Nanobody variants against a Natrialbaceae Protein NO VEIN C-terminal domain-containing protein

Target sequence, possibly one domain of the full protein: MNRSKRANHFGTAVEKRMAEKRRFDLERASWHDARFGNGTPVEIKSTMHEHSDGQPGNWKVYREYHEKLQRHDGWYCFVVYRPHGRSGCTVLRDKMVRAGDLPLLRWHGGGDHRGTEQAKVSIDSIF

Starting nanobody (VHH): QVQLQESGGGLVQAGGSLRLSCTTSGRINRNGPISWFRQAPGEEREFVGAIFWSSGGTYYADSVKGRFTISRDNAKNTFYLQMNSLKTEDTAVYYCAAFGPDGFYLSEEEYAYWGQGTQVTVSS

Modelled complex:
Amino acid sequence: MNRSKRANHFGTAVEKRMAEKRRFDLERASWHDARFGNGTPVEIKSTMHEHSDGQPGNWKVYREYHEKLQRHDGWYCFVVYRPHGRSGCTVLRDKMVRAGDLPLLRWHGGGDHRGTEQAKVSIDSIF
Amino acid sequence: QVQLQESGGGLVQAGGSLRLSCTTSGRINRNGPISWFRQAPGEEREFVGAIFWSSGGTYYADSVKGRFTISRDNAKNTFYLQMNSLKTEDTAVYYCAAFGPDGFYLSEEEYAYWGQGTQVTVSS
């Protein structure tokens, strides 16, 4: 869910810096994180390059929010980062992708406390 | 003052290997990577790969992944770029660079300190 219970510290830092780089206006809406100046919505998705258990990072896309983003001709801003130190991180790569241009999504249930299906998006499918 | 010096460039046949060295001095930003970039004539400088101080973790551009390896010798303040399976498109001036205090992205403008470069020429 784009509005998970809370954003982690690195996600907040990535959002701020990405908004500066790509000239988004950050917006805490239920289904997107930002807008371009013309109002086009943007969802910022960030992941670590590799988790502490050695598994590659990935993004979760929630069906309800994805479909809203598509209907508004919105974009994803995909970001892969590496944390370092207590609070620092470095963005390794980032890419803008139109919501309608995502590769094939395989939807599955989101669990009892979620109201929408979700799909996993791998780093390799975007980059 | 941070200073970087590349060495090890030269002429090599396609399919061959070459190891570049980057010797560092001064106080390096340990919260950021040491990186290799390259620039072919008439082109923009492009990222090749990075190594991070805290984890020793590495990250490579797709064009060199699996062929190039970055390593570090802390005893000598030296970083290496091992280049294997070289192709003619790898011909470039190679630079090592250190992140500035405000660095965040792997793009060249985030690096405050640069070596002078070493030429690598891969012949067919």

The site centred on target strand residues Arg82, His84 and Cys89 through Arg93, flanked by loop residue His49 and a helix bearing Val14, Arg17 and Lys21. The nanobody met it mainly through CDR2 and CDR3. Numbering is sequential along each chain and follows no antibody scheme, and all mutations were in the binder. Every structure and binding outcome here is a computer model's prediction, with nothing measured. Each step was made on the running best, initially the starting design, and compared with it.

Step 1 was L106T in CDR3, where the leucine rested against target Thr90 and Leu92. Predicted binding was far weaker. The variant could not be placed reliably on the target. Threonine, shorter and more polar, probably could not cover this strand surface as leucine had.

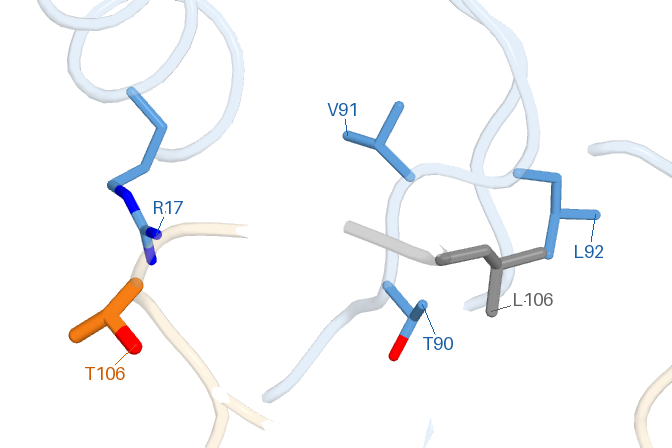
L106T laid onto the earlier design's pose, with the old side chain gray, the new one orange, and target Arg17, Thr90, Val91 and Leu92 blue. The close-ups each come from a single predicted structure, whose polar contacts are dashed; the text counts only contacts that most of the models share.

Step 2 combined Y59N+Y105W. Binder Tyr59, in CDR2, touched target His49, Leu92 and Arg93, hydrogen bonding to the last. Binder Tyr105, in CDR3, lay against target Arg17, Met18, Lys21 and Val91 and hydrogen bonded to the Arg17 backbone. Predicted affinity fell sharply, and no dependable pose emerged. Losing the ring at 59 or enlarging it at 105 could each have been responsible.

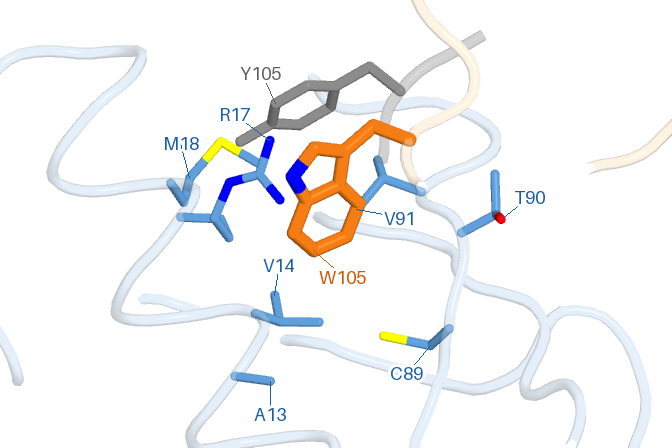
Y105W overlaid on the earlier pose, near target Val14, Arg17, Met18 and Val91.

Step 3 tried F104W+L106S. Binder Phe104 sat between helix and strand, among target Val14, Arg17, Cys89 and Val91, and paired its backbone with Val91. Binder Leu106 covered target Thr90 and Leu92. The result was much weaker predicted binding, with an uncertain placement. Serine plausibly shared threonine's shortcomings, so the effect of tryptophan remained unknown.

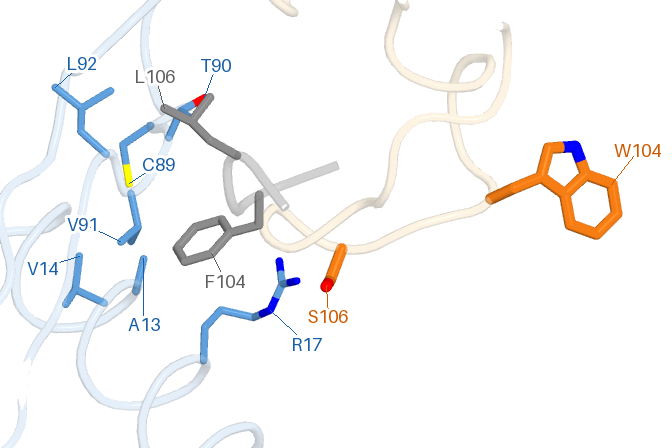
F104W+L106S on the earlier pose, with target Val14, Arg17 and Cys89 through Leu92.

Step 4, F52Y+Y59F, added one hydroxyl to CDR2 and removed another. Binder Phe52 contacted target Arg82, His84, Thr90 and Leu92, while binder Tyr59 met target His49, Leu92 and Arg93. Predicted affinity dropped steeply. There was no trustworthy complex to inspect, but a poorly accommodated hydroxyl at 52 or loss of the hydrogen bond to target Arg93 might have contributed.

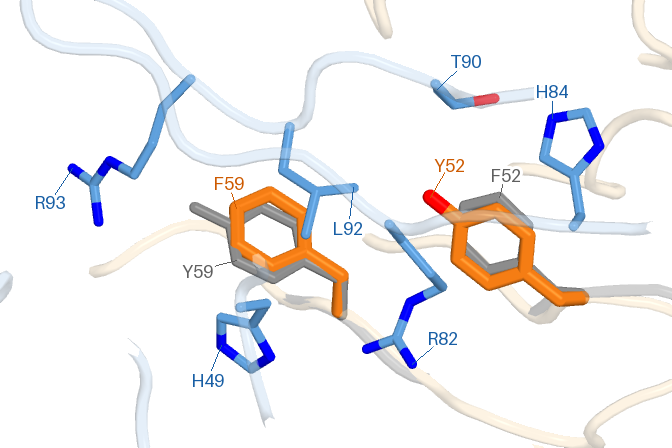
F52Y+Y59F superimposed on the earlier pose, beside target His49, Arg82, His84, Thr90, Leu92 and Arg93.

Step 5, F52V+Y59I, put branched aliphatic side chains in place of the same two rings, both of which touched target Leu92. Binding was predicted to be far weaker, and the pose was unresolved. Hydrophobicity alone seemed insufficient at one or both positions.

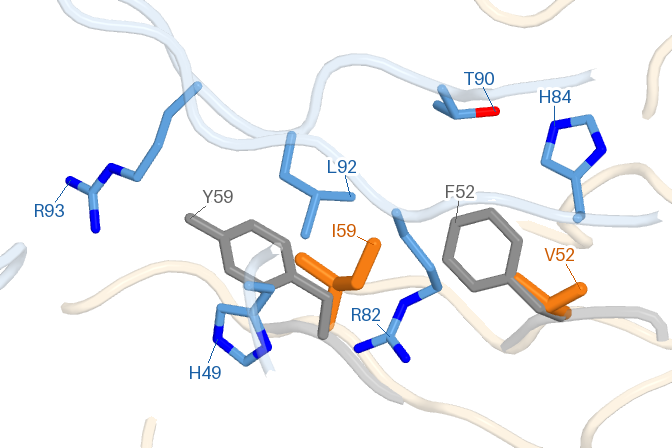
F52V+Y59I placed on the earlier pose, among target His49, Arg82, His84, Thr90, Leu92 and Arg93.

Step 6 was F52W+Y105S, changing the phenylalanine over the target strands and the tyrosine against the target helix. Predicted affinity rose, and both mutations entered the running best. Binder Trp52 lay on target His84, Thr90 and Leu92 and hydrogen bonded to Thr90, while binder Ser105 touched only target Val91. Binder Leu106 gained a backbone-to-backbone hydrogen bond with target Val91, binder Ser107 gained a hydrogen bond to target Lys21, and binder Tyr59 lost its bond to target Arg93. The indole may have helped by combining a broad face with an NH donor, and the small serine may have let CDR3 settle against the strand. Neither mutation was tested alone.

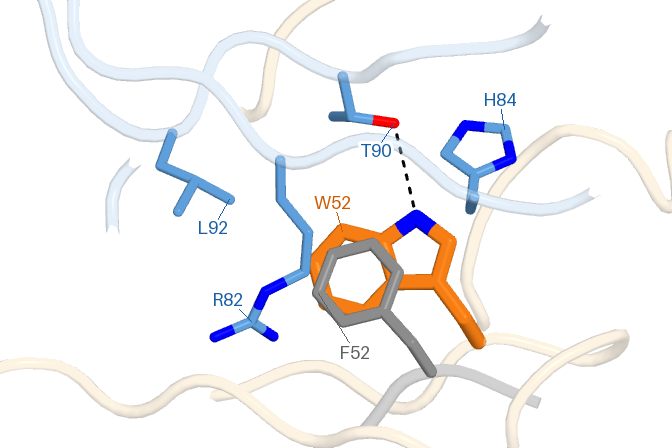
F52W with target Arg82, His84, Thr90 and Leu92.

Step 7 introduced L106F where leucine now both covered target Thr90 and Leu92 and paired with Val91. Predicted binding weakened. Phenylalanine kept the packing, but the backbone bond disappeared, as did the hydrogen bond from binder Trp52 to target Thr90. The ring was probably too bulky to preserve the local geometry.

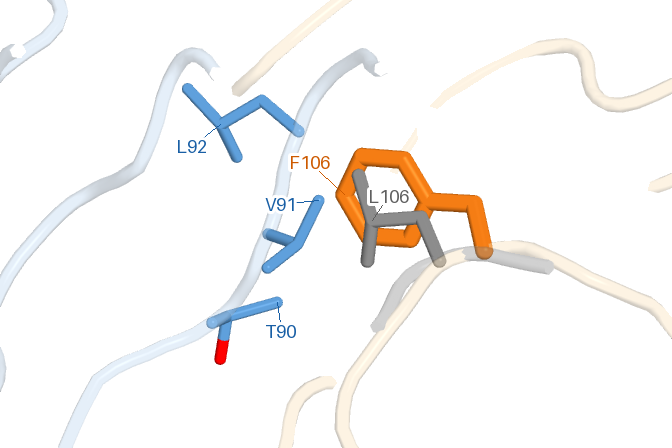
L106F beside target Thr90, Val91 and Leu92.

Step 8 made S55D, at a CDR2 serine with no lasting target contact. Predicted binding became far stronger, and the mutation was carried forward. Binder Asp55 formed a salt bridge with target Arg82. The backbone hydrogen bond from binder Thr58 to that arginine was lost, along with a salt bridge between binder Glu110 and target Arg17. The new charge pair apparently outweighed both.

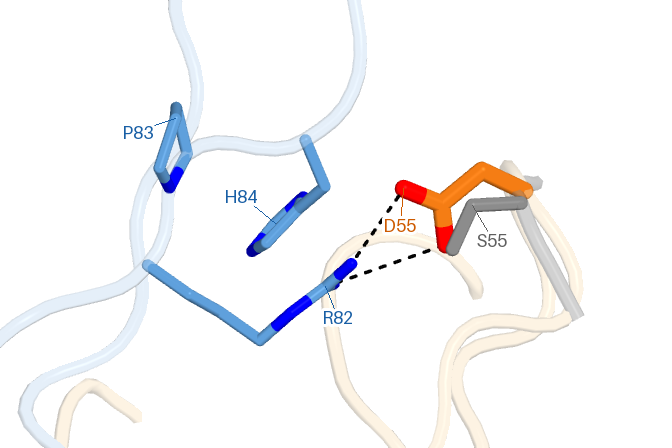
S55D near target Arg82, Pro83 and His84.

Step 9 paired L106T+E109Y in CDR3. The leucine lay along target Thr90 through Leu92, and the glutamate only grazed target Lys21. A large fall in predicted affinity followed, with no reliable placement. Given step 1, threonine could have accounted for the loss, leaving the tyrosine's part unclear.

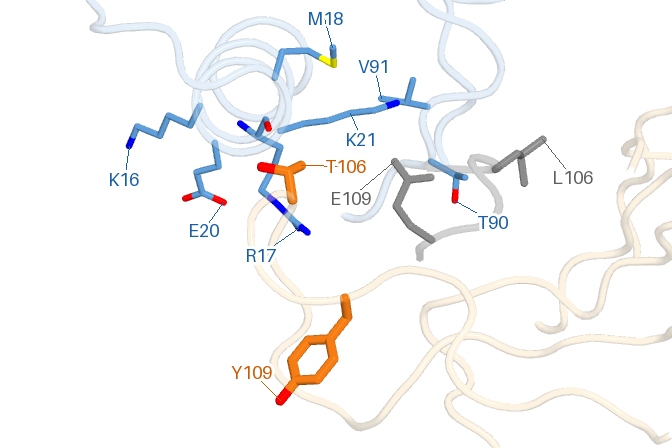
L106T+E109Y overlaid on the earlier pose, with target Arg17, Glu20, Lys21, Thr90 and Val91.

Step 10 was D102Q, at a CDR3 aspartate whose backbone hydrogen bonded to target Arg17. Predicted binding was essentially unchanged, and the running best kept aspartate. Glutamine made the same bond, presumably because a main-chain contact depended little on the side chain.

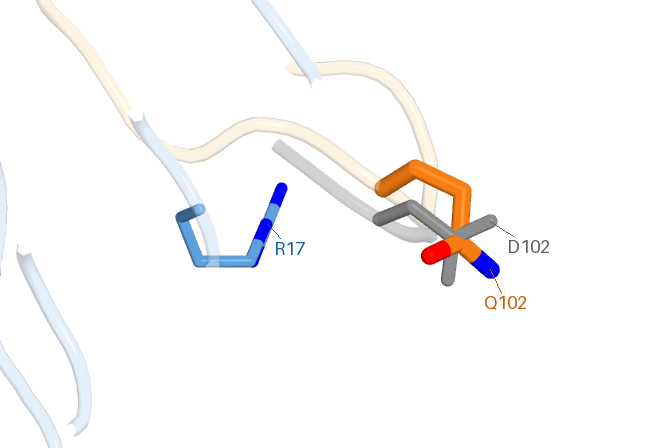
D102Q next to target Arg17.

Step 11 tested Y59L, where the tyrosine now leaned on target His49 and Leu92. Predicted affinity fell. Leucine still touched target Leu92 but no longer His49, suggesting that the longer aromatic side chain was needed to span both.

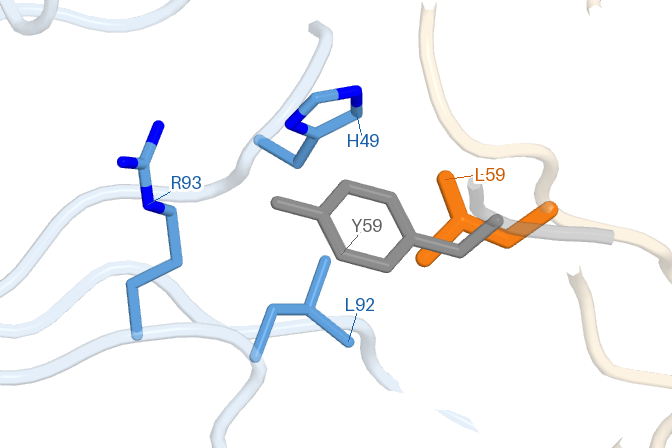
Y59L with target His49, Leu92 and Arg93.

Step 12, E108R, reversed the charge of a CDR3 residue that had no consistent contact with the target. Predicted affinity stayed about level, and the mutation was not retained. Arginine found no steady partner either, which likely explained the indifference.

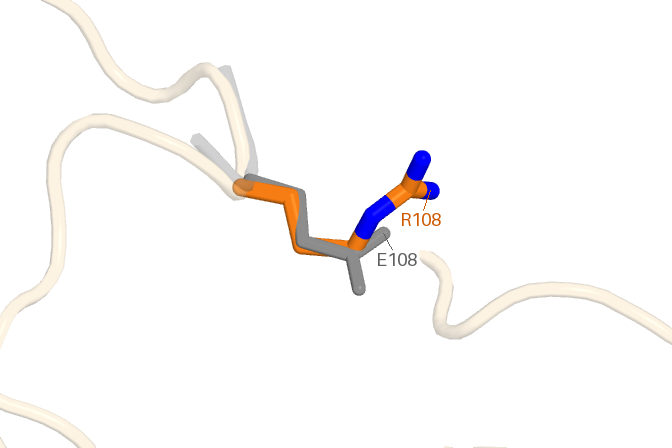
E108R, with no target residue close enough to be drawn.

Step 13 joined Y59Q+L106T, replacing the tyrosine on target His49 and Leu92 and the leucine on target Thr90 and Leu92. Predicted binding was much weaker. Binder Gln59 hydrogen bonded to target His49 and still touched Leu92. Binder Thr106 kept the pairing with target Val91 and bonded to the Leu92 backbone, but lost the leucine's packing. Elsewhere, binder Ser54 bonded to the backbone of target Gly85, binder Asp55 touched target His84, and binder Glu110 regained its salt bridge with target Arg17, while binder Ser107 released target Lys21. The added polar contacts apparently could not replace nonpolar coverage, consistent with steps 1 and 11.

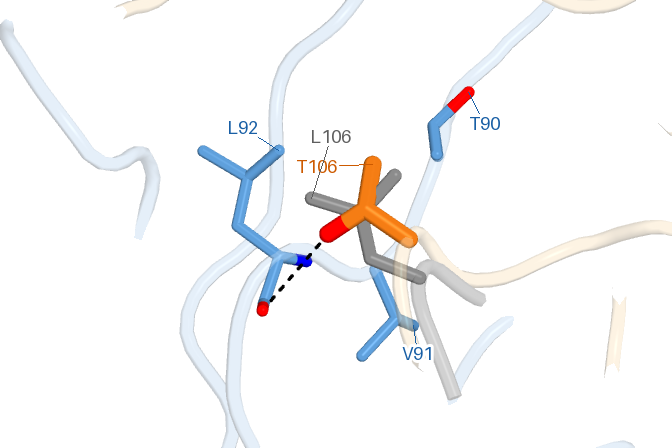
L106T alongside target Thr90, Val91 and Leu92.

Step 14, D55N, exchanged the aspartate paired with target Arg82 for its neutral amide. Predicted affinity declined. Asparagine held no steady target contact, although binder Thr58 and Glu110 recovered their links to target Arg82 and Arg17, respectively. Since neither serine nor the similarly sized asparagine matched aspartate, negative charge was the likely requirement.

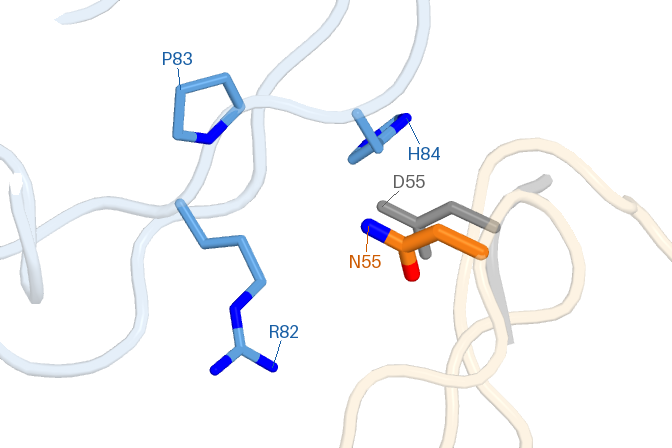
D55N beside target Arg82, Pro83 and His84.

Step 15 applied F104V to the ring lodged among target Val14, Arg17, Cys89 and Val91. Predicted binding came out weaker. Valine kept the backbone bond to target Val91 but packed only against Arg17, and binder Glu110 regained its salt bridge to that arginine. The smaller side chain probably left the space between helix and strand underfilled.

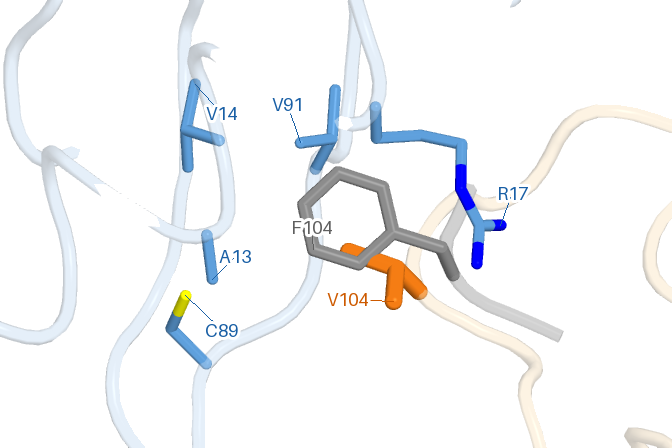
F104V among target Ala13, Val14, Arg17, Cys89 and Val91.

The best design overall was that of step 8, carrying F52W+S55D+Y105S. Its predicted binding was far stronger than the start's, and its interface was modelled with confidence.

Its sequence: QVQLQESGGGLVQAGGSLRLSCTTSGRINRNGPISWFRQAPGEEREFVGAIWWSDGGTYYADSVKGRFTISRDNAKNTFYLQMNSLKTEDTAVYYCAAFGPDGFSLSEEEYAYWGQGTQVTVSS

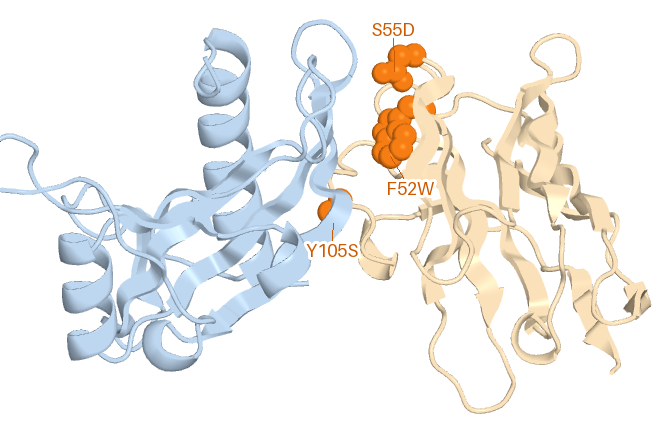
The whole final complex, with the target pale blue, the binder pale orange, and the side chains changed by F52W+S55D+Y105S as orange spheres.

For this target, the predictions favored a binder that covered strand residues Thr90 through Leu92 with well-fitted nonpolar side chains and paired its CDR3 backbone with target Val91. Binder position 106 did best with leucine, 104 with a phenylalanine reaching between helix and strand, and 59 with a tyrosine spanning target His49 and Leu92. Position 55 favored a negative charge facing target Arg82. Tryptophan at 52, which in the final model touched target Arg82, His84, Thr90 and Leu92, was favored together with serine at 105, though their separate shares were unknown. Binder positions 102 and 108 each tolerated the one substitution tried. The predictions argued against small polar or bulky aromatic residues at 106, smaller aliphatic replacements for the rings at 59 and 104, neutralizing 55, and trading central packing for extra hydrogen bonds.